# Designing a nanobody against a DUF2794 protein

The target is a DUF2794 domain-containing protein from Inquilinus limosus.

Target sequence: MSQVLDLSQIRRGRGRVYFNRGELGQLLGLYFDRVAAGEWRDYAIDHSVGIAVFSVFRHSHDRPLYGIAKTVGAQGTEYSVYEGKHRLSRSRVLAEVLELFERKLTLVRD

Starting nanobody, numbered sequentially rather than by an antibody scheme: QVQLQESGGGLVQAGGSLRLSCAASGNISSIKWMGWYRQAPGKEREFVAAILREGITAYADSVKGRFTISRDNAKNTVYLQMNSLKPEDTAVYYCASDDTDYWGQGTQVTVSS

Modelled complex:
Amino acid sequence: MSQVLDLSQIRRGRGRVYFNRGELGQLLGLYFDRVAAGEWRDYAIDHSVGIAVFSVFRHSHDRPLYGIAKTVGAQGTEYSVYEGKHRLSRSRVLAEVLELFERKLTLVRD
Amino acid sequence: QVQLQESGGGLVQAGGSLRLSCAASGNISSIKWMGWYRQAPGKEREFVAAILREGITAYADSVKGRFTISRDNAKNTVYLQMNSLKPEDTAVYYCASDDTDYWGQGTQVTVSS
């Protein structure tokens, strides 16, 4: 039969990716602050091969407002913030991608 | 749907202690966390403390070391032990969970100097 390897099996690391305690603390801290402001209601965490995603929701169902992804690949760990299909930020440092949300005072329109 | 009932607010002198309770009923199996927020007059509501289903706790910096959140799973009740209270802790305290649609009336905590 076929001896050709499917390269899709090799592109990512084989292990499940998790947020560690410090990363989870940063994500939950942001989430709790946004709940206080009435901006977010719920979150979900998904751990998969090569990627973990922290999703936040305005309402308890359907579409997330943002996803914060941690990817682990051949070149190490990278974090990204998504809105739908659009990558809004990326960095090798979680705090740097989360700066998008820490600028909420500059997002207020007069 | 989850129903939350707060209790334990009151008047206390600075340096004193108070314990708030929040009892949950209804569809509690889906709750990811329970916790406390507070709002002082003329100020924005702020996060105080939360406890996740897994037992992980989180605290606002302003209350770390003075407040302790805990849960009695048999009673589906979350407690906020508030020690070394300061006048700055005066606020309406609200119990919340990830299923909270509305902020209730809360429970008043008043810390006199």

All structures here are computed, and every effect on binding is a prediction drawn from them, not a measurement.

## Around the target's F32 and Y43

The first mutant is A50→E, in the binder's CDR2, where alanine rests against the target's helical F32. Computationally, it binds far less favorably than the starting design. No reliable bound arrangement emerges, probably because glutamate brings both bulk and charge to a snug, nonpolar spot. The start remains the incumbent, the design on which each mutant is built until one improves on it.

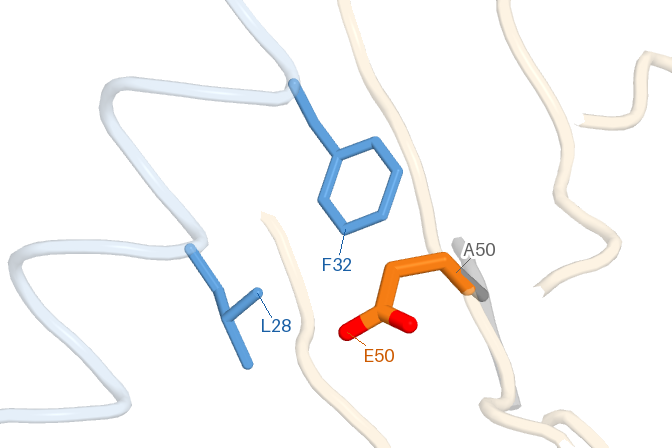
A50→E beside the target's L28 and F32, with the old side chain in gray, the new one in orange and target residues in blue. The close-ups each come from a single predicted structure, whose polar contacts are dashed; the text goes by what most predictions agree on, which may be fewer bonds.

K32→M/W33→L changes neighbors in CDR1. The lysine forms a salt bridge with the target's D42 and lies against its Y43, while the tryptophan hydrogen-bonds to the target's Y31 and contacts both Y31 and F32. Given these mutations, the nanobody is expected to bind far worse. Again the complex cannot be modeled with confidence. A positive charge and a broad aromatic surface disappear together, so we cannot divide the blame.

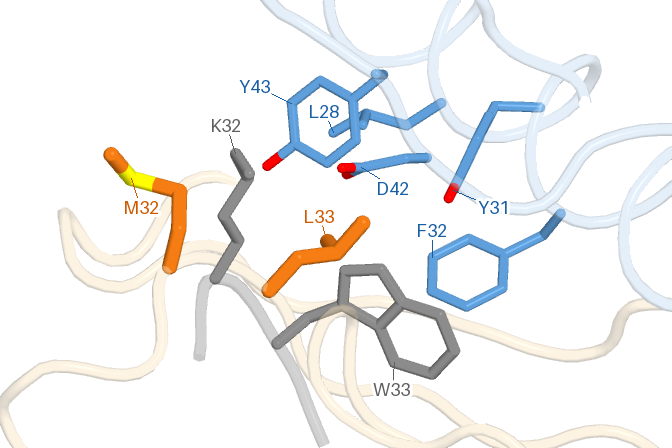
K32→M/W33→L with the target's L28, Y31, F32, D42 and Y43.

K32→H replaces only the lysine that reaches the target's D42 and Y43. I read the prediction as a loss for binding. Histidine makes no lasting contact, and the binder's W33 loses hold of the target's Y31, although contacts appear elsewhere with the target's L24, L28 and F32. Shorter and mostly neutral, histidine is presumably a poor substitute in a salt bridge.

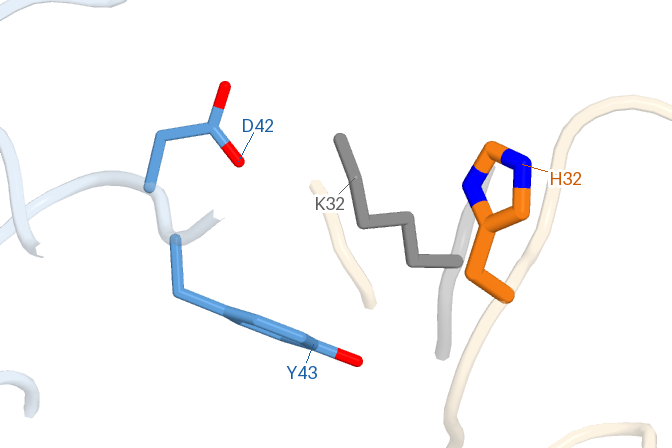
K32→H with the target's D42 and Y43.

## CDR3 and the target's R41–Y43 strand

D98→N alters a CDR3 aspartate that sits close to another negative charge, the target's D42. This variant is predicted to be a better binder than the incumbent. Asparagine hydrogen-bonds to D42, the binder's K32 gains a hydrogen bond to the backbone of the target's Y43, and the framework residue Y37 settles against the target's F32. The amide probably removes repulsion while keeping nearly the same shape. This mutant becomes the incumbent.

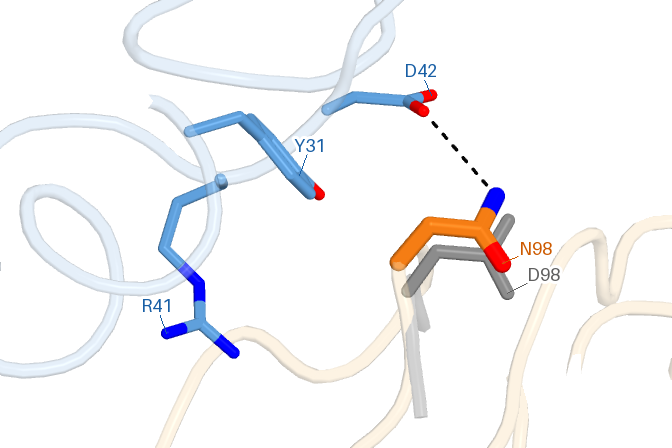
D98→N with the target's Y31, R41 and D42.

K32→S returns to the binder's lysine, which now combines that backbone hydrogen bond with its salt bridge and its packing on the target strand. The mutation is predicted to make the nanobody bind worse. Serine only grazes the target's D42 and Y43. As with histidine, the likely explanation is that this site calls for both reach and positive charge.

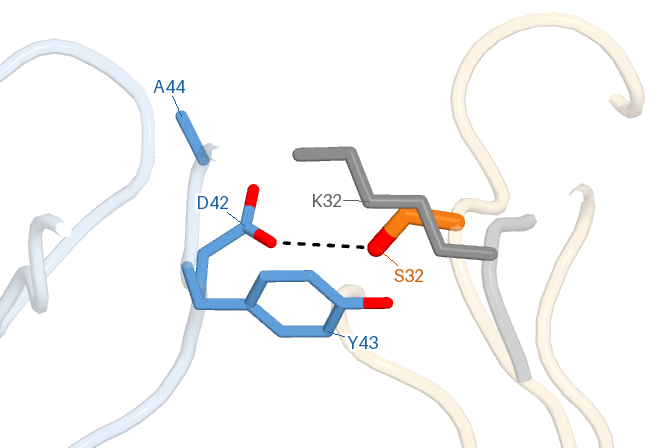
K32→S with the target's D42, Y43 and A44.

S97→G removes a CDR3 side chain that merely brushes the target's R41. The result is expected to be a poorer binder than the incumbent. Glycine has no stable contact with the target, but so little is lost that contacts do not explain the outcome. Added flexibility at the base of the loop is one possibility.

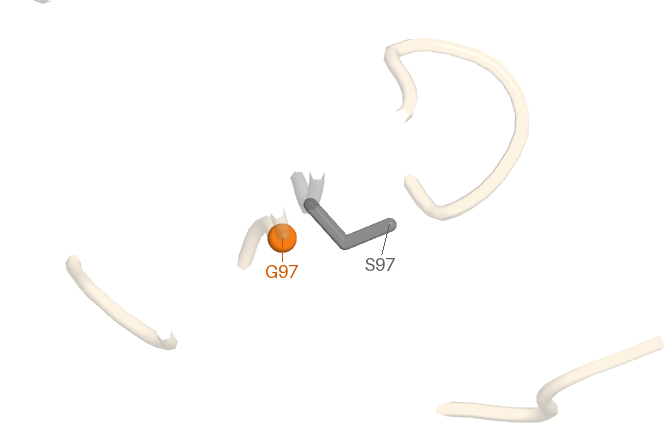
S97→G, with no target residue near enough to be drawn.

L52→Y/D101→N pairs a CDR2 leucine, in faint contact with the target's L28, F32 and Y43, with a CDR3 aspartate that now only skims the target's R41. The computed binding is far less favorable than the incumbent's. The model finds no convincing placement for the binder. Tyrosine may crowd the interface, or losing the negative charge near R41 may matter, and this mutant cannot separate the two.

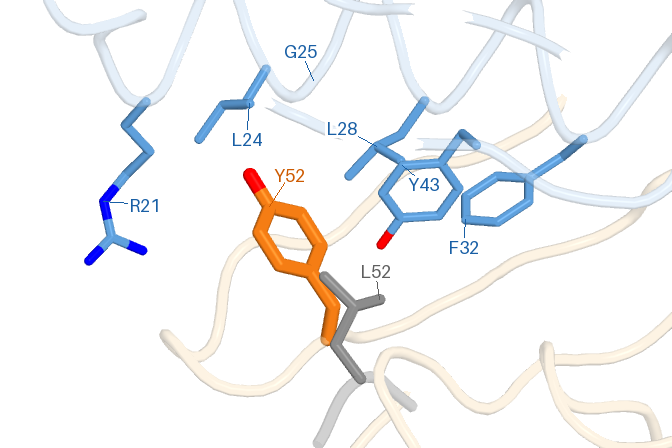
L52→Y with the target's R21, L24, G25, L28, F32 and Y43.

N98→S shortens the binder residue that hydrogen-bonds to the target's D42. With serine here, the nanobody is predicted to bind worse. The new side chain holds no steady contact. The binder's L52 and A58 gain packing on the target's L28 and F32, respectively, but its Y37 and W103 lose theirs on F32 and V35. Serine is neutral too, so removing the charge seems insufficient: asparagine's size and shape probably count as well.

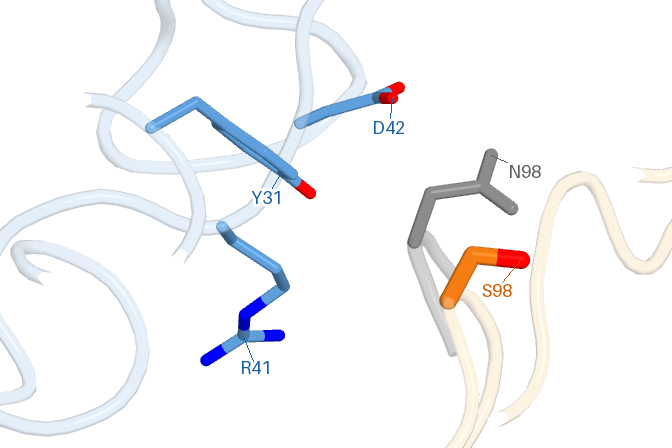
N98→S with the target's Y31, R41 and D42.

## CDR2 and the CDR3 edge

I56→V trims a CDR2 isoleucine that has no consistent contact with the target. As I see the prediction, this is a non-event for binding. Valine just reaches the target's R21, which suggests a peripheral position where one methyl group matters little. The incumbent keeps its isoleucine.

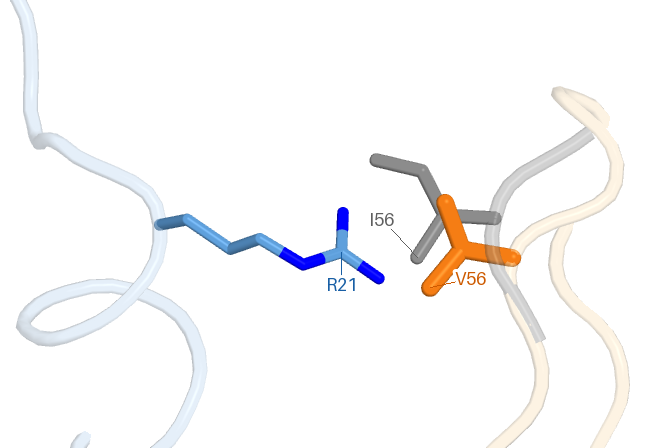
I56→V with the target's R21.

A50→F puts an aromatic ring where the binder's alanine meets the target's F32. The variant is predicted to be a far worse binder than the incumbent. Phenylalanine still lies against F32, but adds no new partner. Since glutamate also fares badly here, the simplest inference is that there is room only for a small side chain, even if a larger one is hydrophobic.

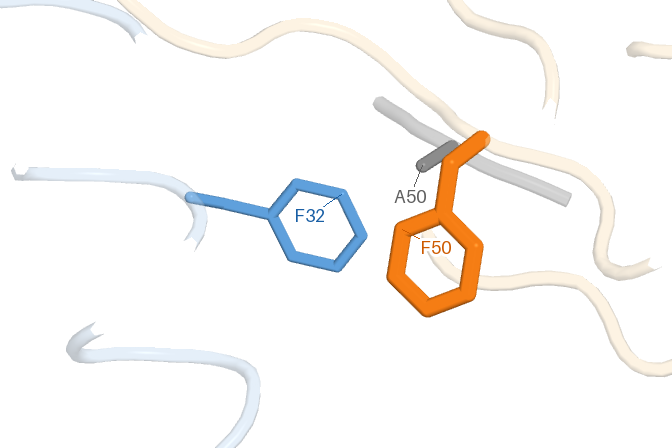
A50→F with the target's F32.

D101→W replaces the binder aspartate at the fringe of the target's R41. The mutation is expected to weaken binding. Tryptophan makes equally slight contact with R41, so its large ring finds little to cover. Giving up a negative charge near the arginine may be the cost, since electrostatic attraction does not require close contact.

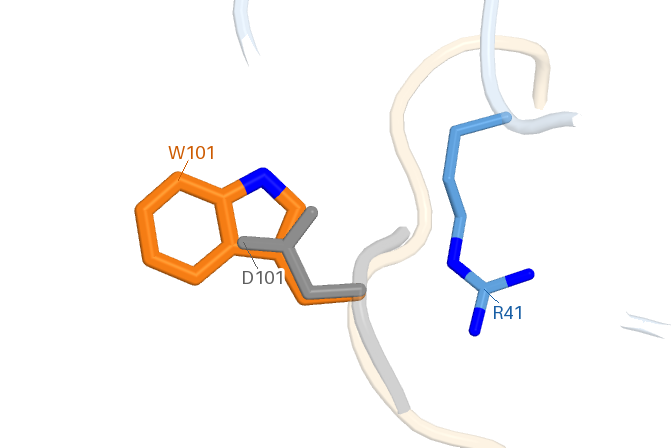
D101→W with the target's R41.

A58→M/S97→D changes a CDR2 alanine that hardly reaches the target's F32 and the CDR3 serine that brushes its R41. This is predicted to be a better binder than the incumbent. Methionine extends across the target's helical G25, L28 and F32, while aspartate makes no persistent contact. A flexible, nonpolar chain plausibly suits the shallow space that a glycine leaves on a helix, but the aspartate could also contribute. Both mutations are carried forward.

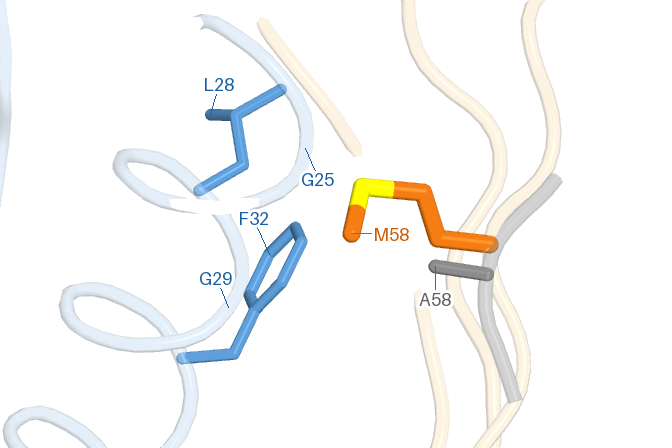
A58→M with the target's G25, L28, G29 and F32.

D99→P replaces a CDR3 aspartate in marginal contact with the target's R41 and S60. Computationally, the mutant binds more favorably than the incumbent. Proline rests on the target's D42, and the binder's T100 now lies against the target's V35 and makes a backbone-to-backbone hydrogen bond with its R41.

There are costs. The hydrogen bonds from the binder's W33 and N98 to the target's Y31 and D42 disappear, as does a salt bridge that the binder's D101 makes with R41 in the preceding model. Proline may fix the loop in a shape that fits the strand, while also removing another negative charge near D42. This mutant is the new incumbent.

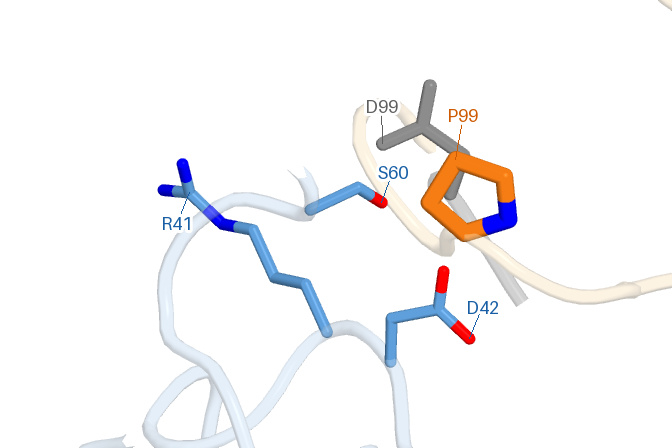
D99→P with the target's R41, D42 and S60.

## The target's helical face and neighboring strand

I56→L swaps in an isomer for the binder's isoleucine, which in this incumbent lies against the target's R21. The nanobody is expected to bind no differently. Leucine touches the target's R21 and L24 only lightly, so the branching of this side chain seems unimportant. Isoleucine stays.

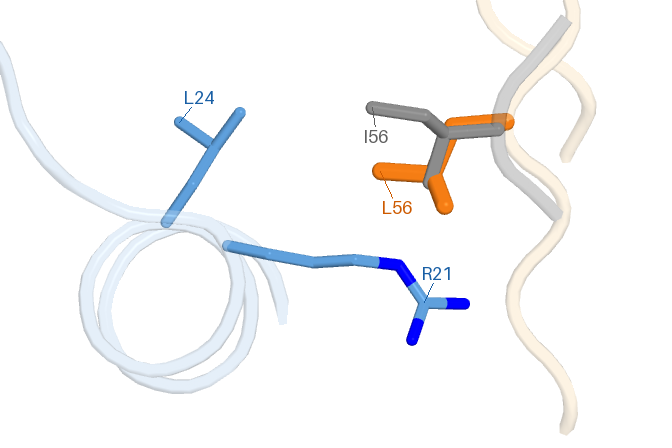
I56→L with the target's R21 and L24.

M58→V shortens the binder side chain that spans the target's G25, L28 and F32. I take the modeled result as a loss for binding. Valine retains only the F32 contact. Because the binder's D97 is unchanged, this comparison shows methionine's predicted advantage over valine directly, and reach along the helix is the likely reason.

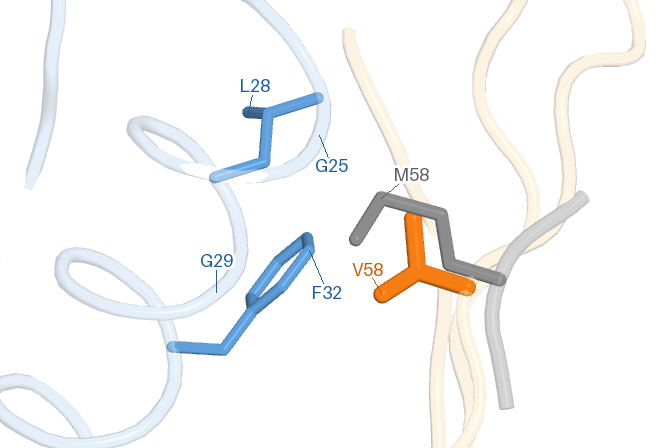
M58→V with the target's G25, L28, G29 and F32.

D101→E lengthens the binder's acidic side chain, which here only grazes the target's R41. The variant is predicted to be about as good a binder as the incumbent. Glutamate brushes the target's R41, H59 and S60 without gripping any of them. Set beside the tryptophan mutant, this suggests that charge matters more than exact length. Aspartate is retained.

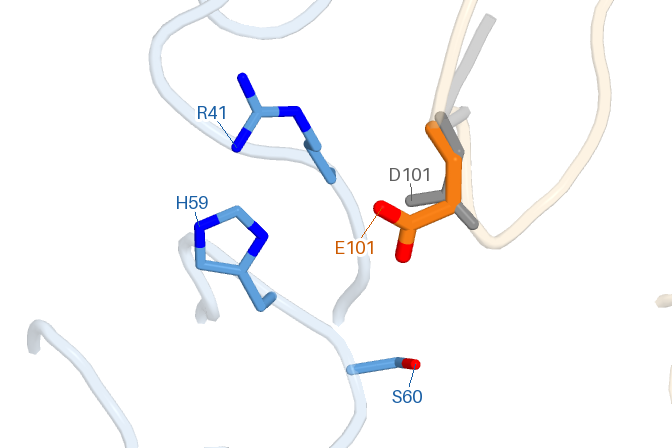
D101→E with the target's R41, H59 and S60.

I56→Q puts a polar amide in place of the binder's isoleucine against the target's R21. It leaves the computed binding about the same. Glutamine makes only glancing contact with R21. With valine, leucine and glutamine all tolerated, this position probably contributes little, and the incumbent stands.

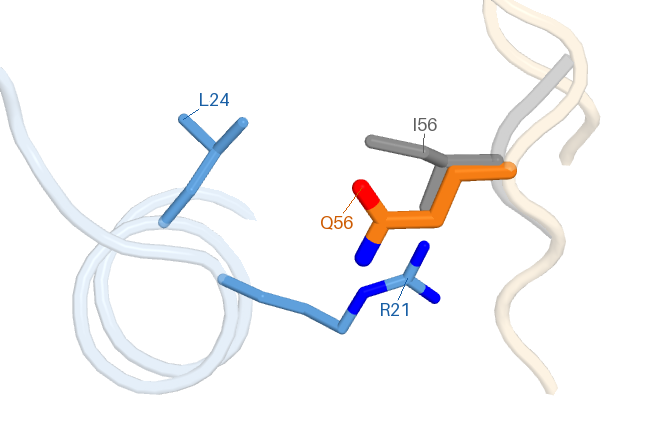
I56→Q with the target's R21 and L24.

N98→W enlarges a binder residue that, beside the new proline, only lightly contacts the target's Y31, R41 and D42. This is expected to be a far poorer binder than the incumbent. Tryptophan both hydrogen-bonds to D42 and packs against it, and the binder's W33 and D101 gain contacts too. However, the binder's W33, Y37 and L52 lose their packing on the target's Y43, F32 and L28, respectively. The bulky ring probably wins its local contacts by displacing the hydrophobic center of the interface.

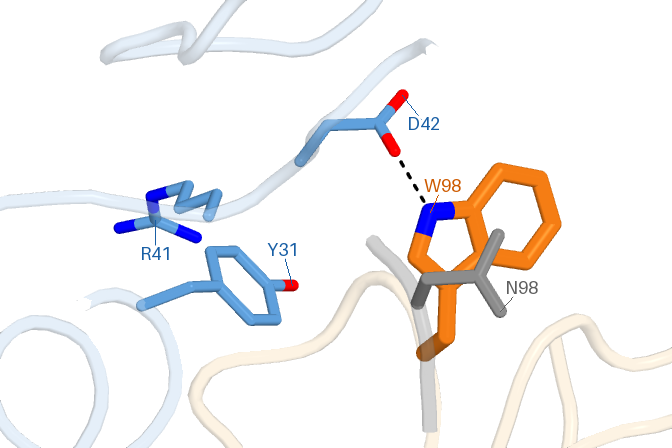
N98→W with the target's Y31, R41 and D42.

W33→F/M58→A shrinks two binder residues: the tryptophan against the target's Y31, F32 and Y43, and the methionine against its G25, L28 and F32. The computed binding is far less favorable than the incumbent's. Phenylalanine keeps the same aromatic partners, but alanine scarcely reaches F32. The binder's N98 gains hydrogen bonds to the target's Y31 and D42, while its Y37 loses both its packing on F32 and its hydrogen bond to that residue's backbone. A looser hold around F32 is a plausible cause, though neither mutation can be blamed alone.

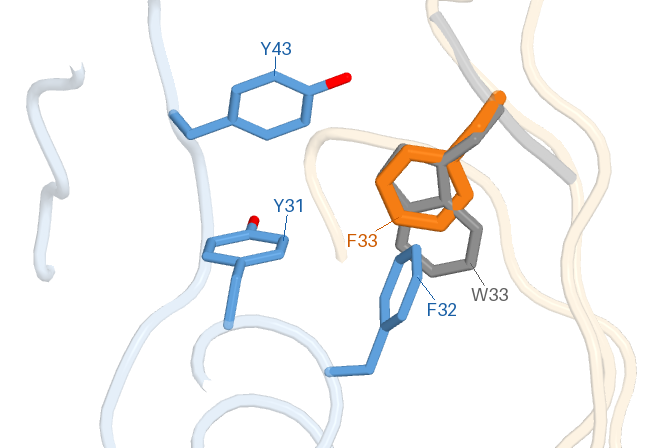
W33→F with the target's Y31, F32 and Y43.

## What the target wants from a binder

The best design overall carries A58→M/S97→D/D98→N/D99→P. It is predicted to bind far better than the start, and its interface is modeled with confidence.

Final sequence: QVQLQESGGGLVQAGGSLRLSCAASGNISSIKWMGWYRQAPGKEREFVAAILREGITMYADSVKGRFTISRDNAKNTVYLQMNSLKPEDTAVYYCADNPTDYWGQGTQVTVSS

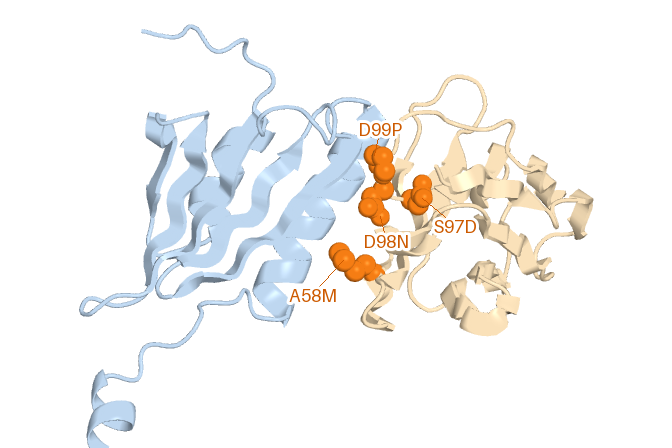
The final complex, with the target in pale blue, the binder in pale orange and side chains that differ from the start as orange spheres.

The predictions favor a close, nonpolar fit around the target's F32, supplied by the binder's W33, Y37, F47, A50 and M58. Binder position 50 does best small, and position 58 long and flexible enough to reach the target's G25 and L28. Tryptophan is the safest choice at binder position 33, although it is never changed alone. The binder's Y37 also hydrogen-bonds to the F32 backbone and, with W103, covers the target's V35.

Along the target's R41–Y43 strand, the predictions favor a long, positive side chain at binder position 32 and a compact, neutral amide at 98. They also favor proline at 99, which brings the binder's T100 into backbone pairing with the strand. Either acidic residue serves at binder position 101, position 56 is permissive, and the value of aspartate at 97 remains unresolved.

In the binder, the models argue against bulk at 50, 98 or 101, glycine at 97, shorter side chains at 32 or 58, and negative charge right beside the target's D42. They also caution against winning a local contact at the expense of the packing around the target's F32.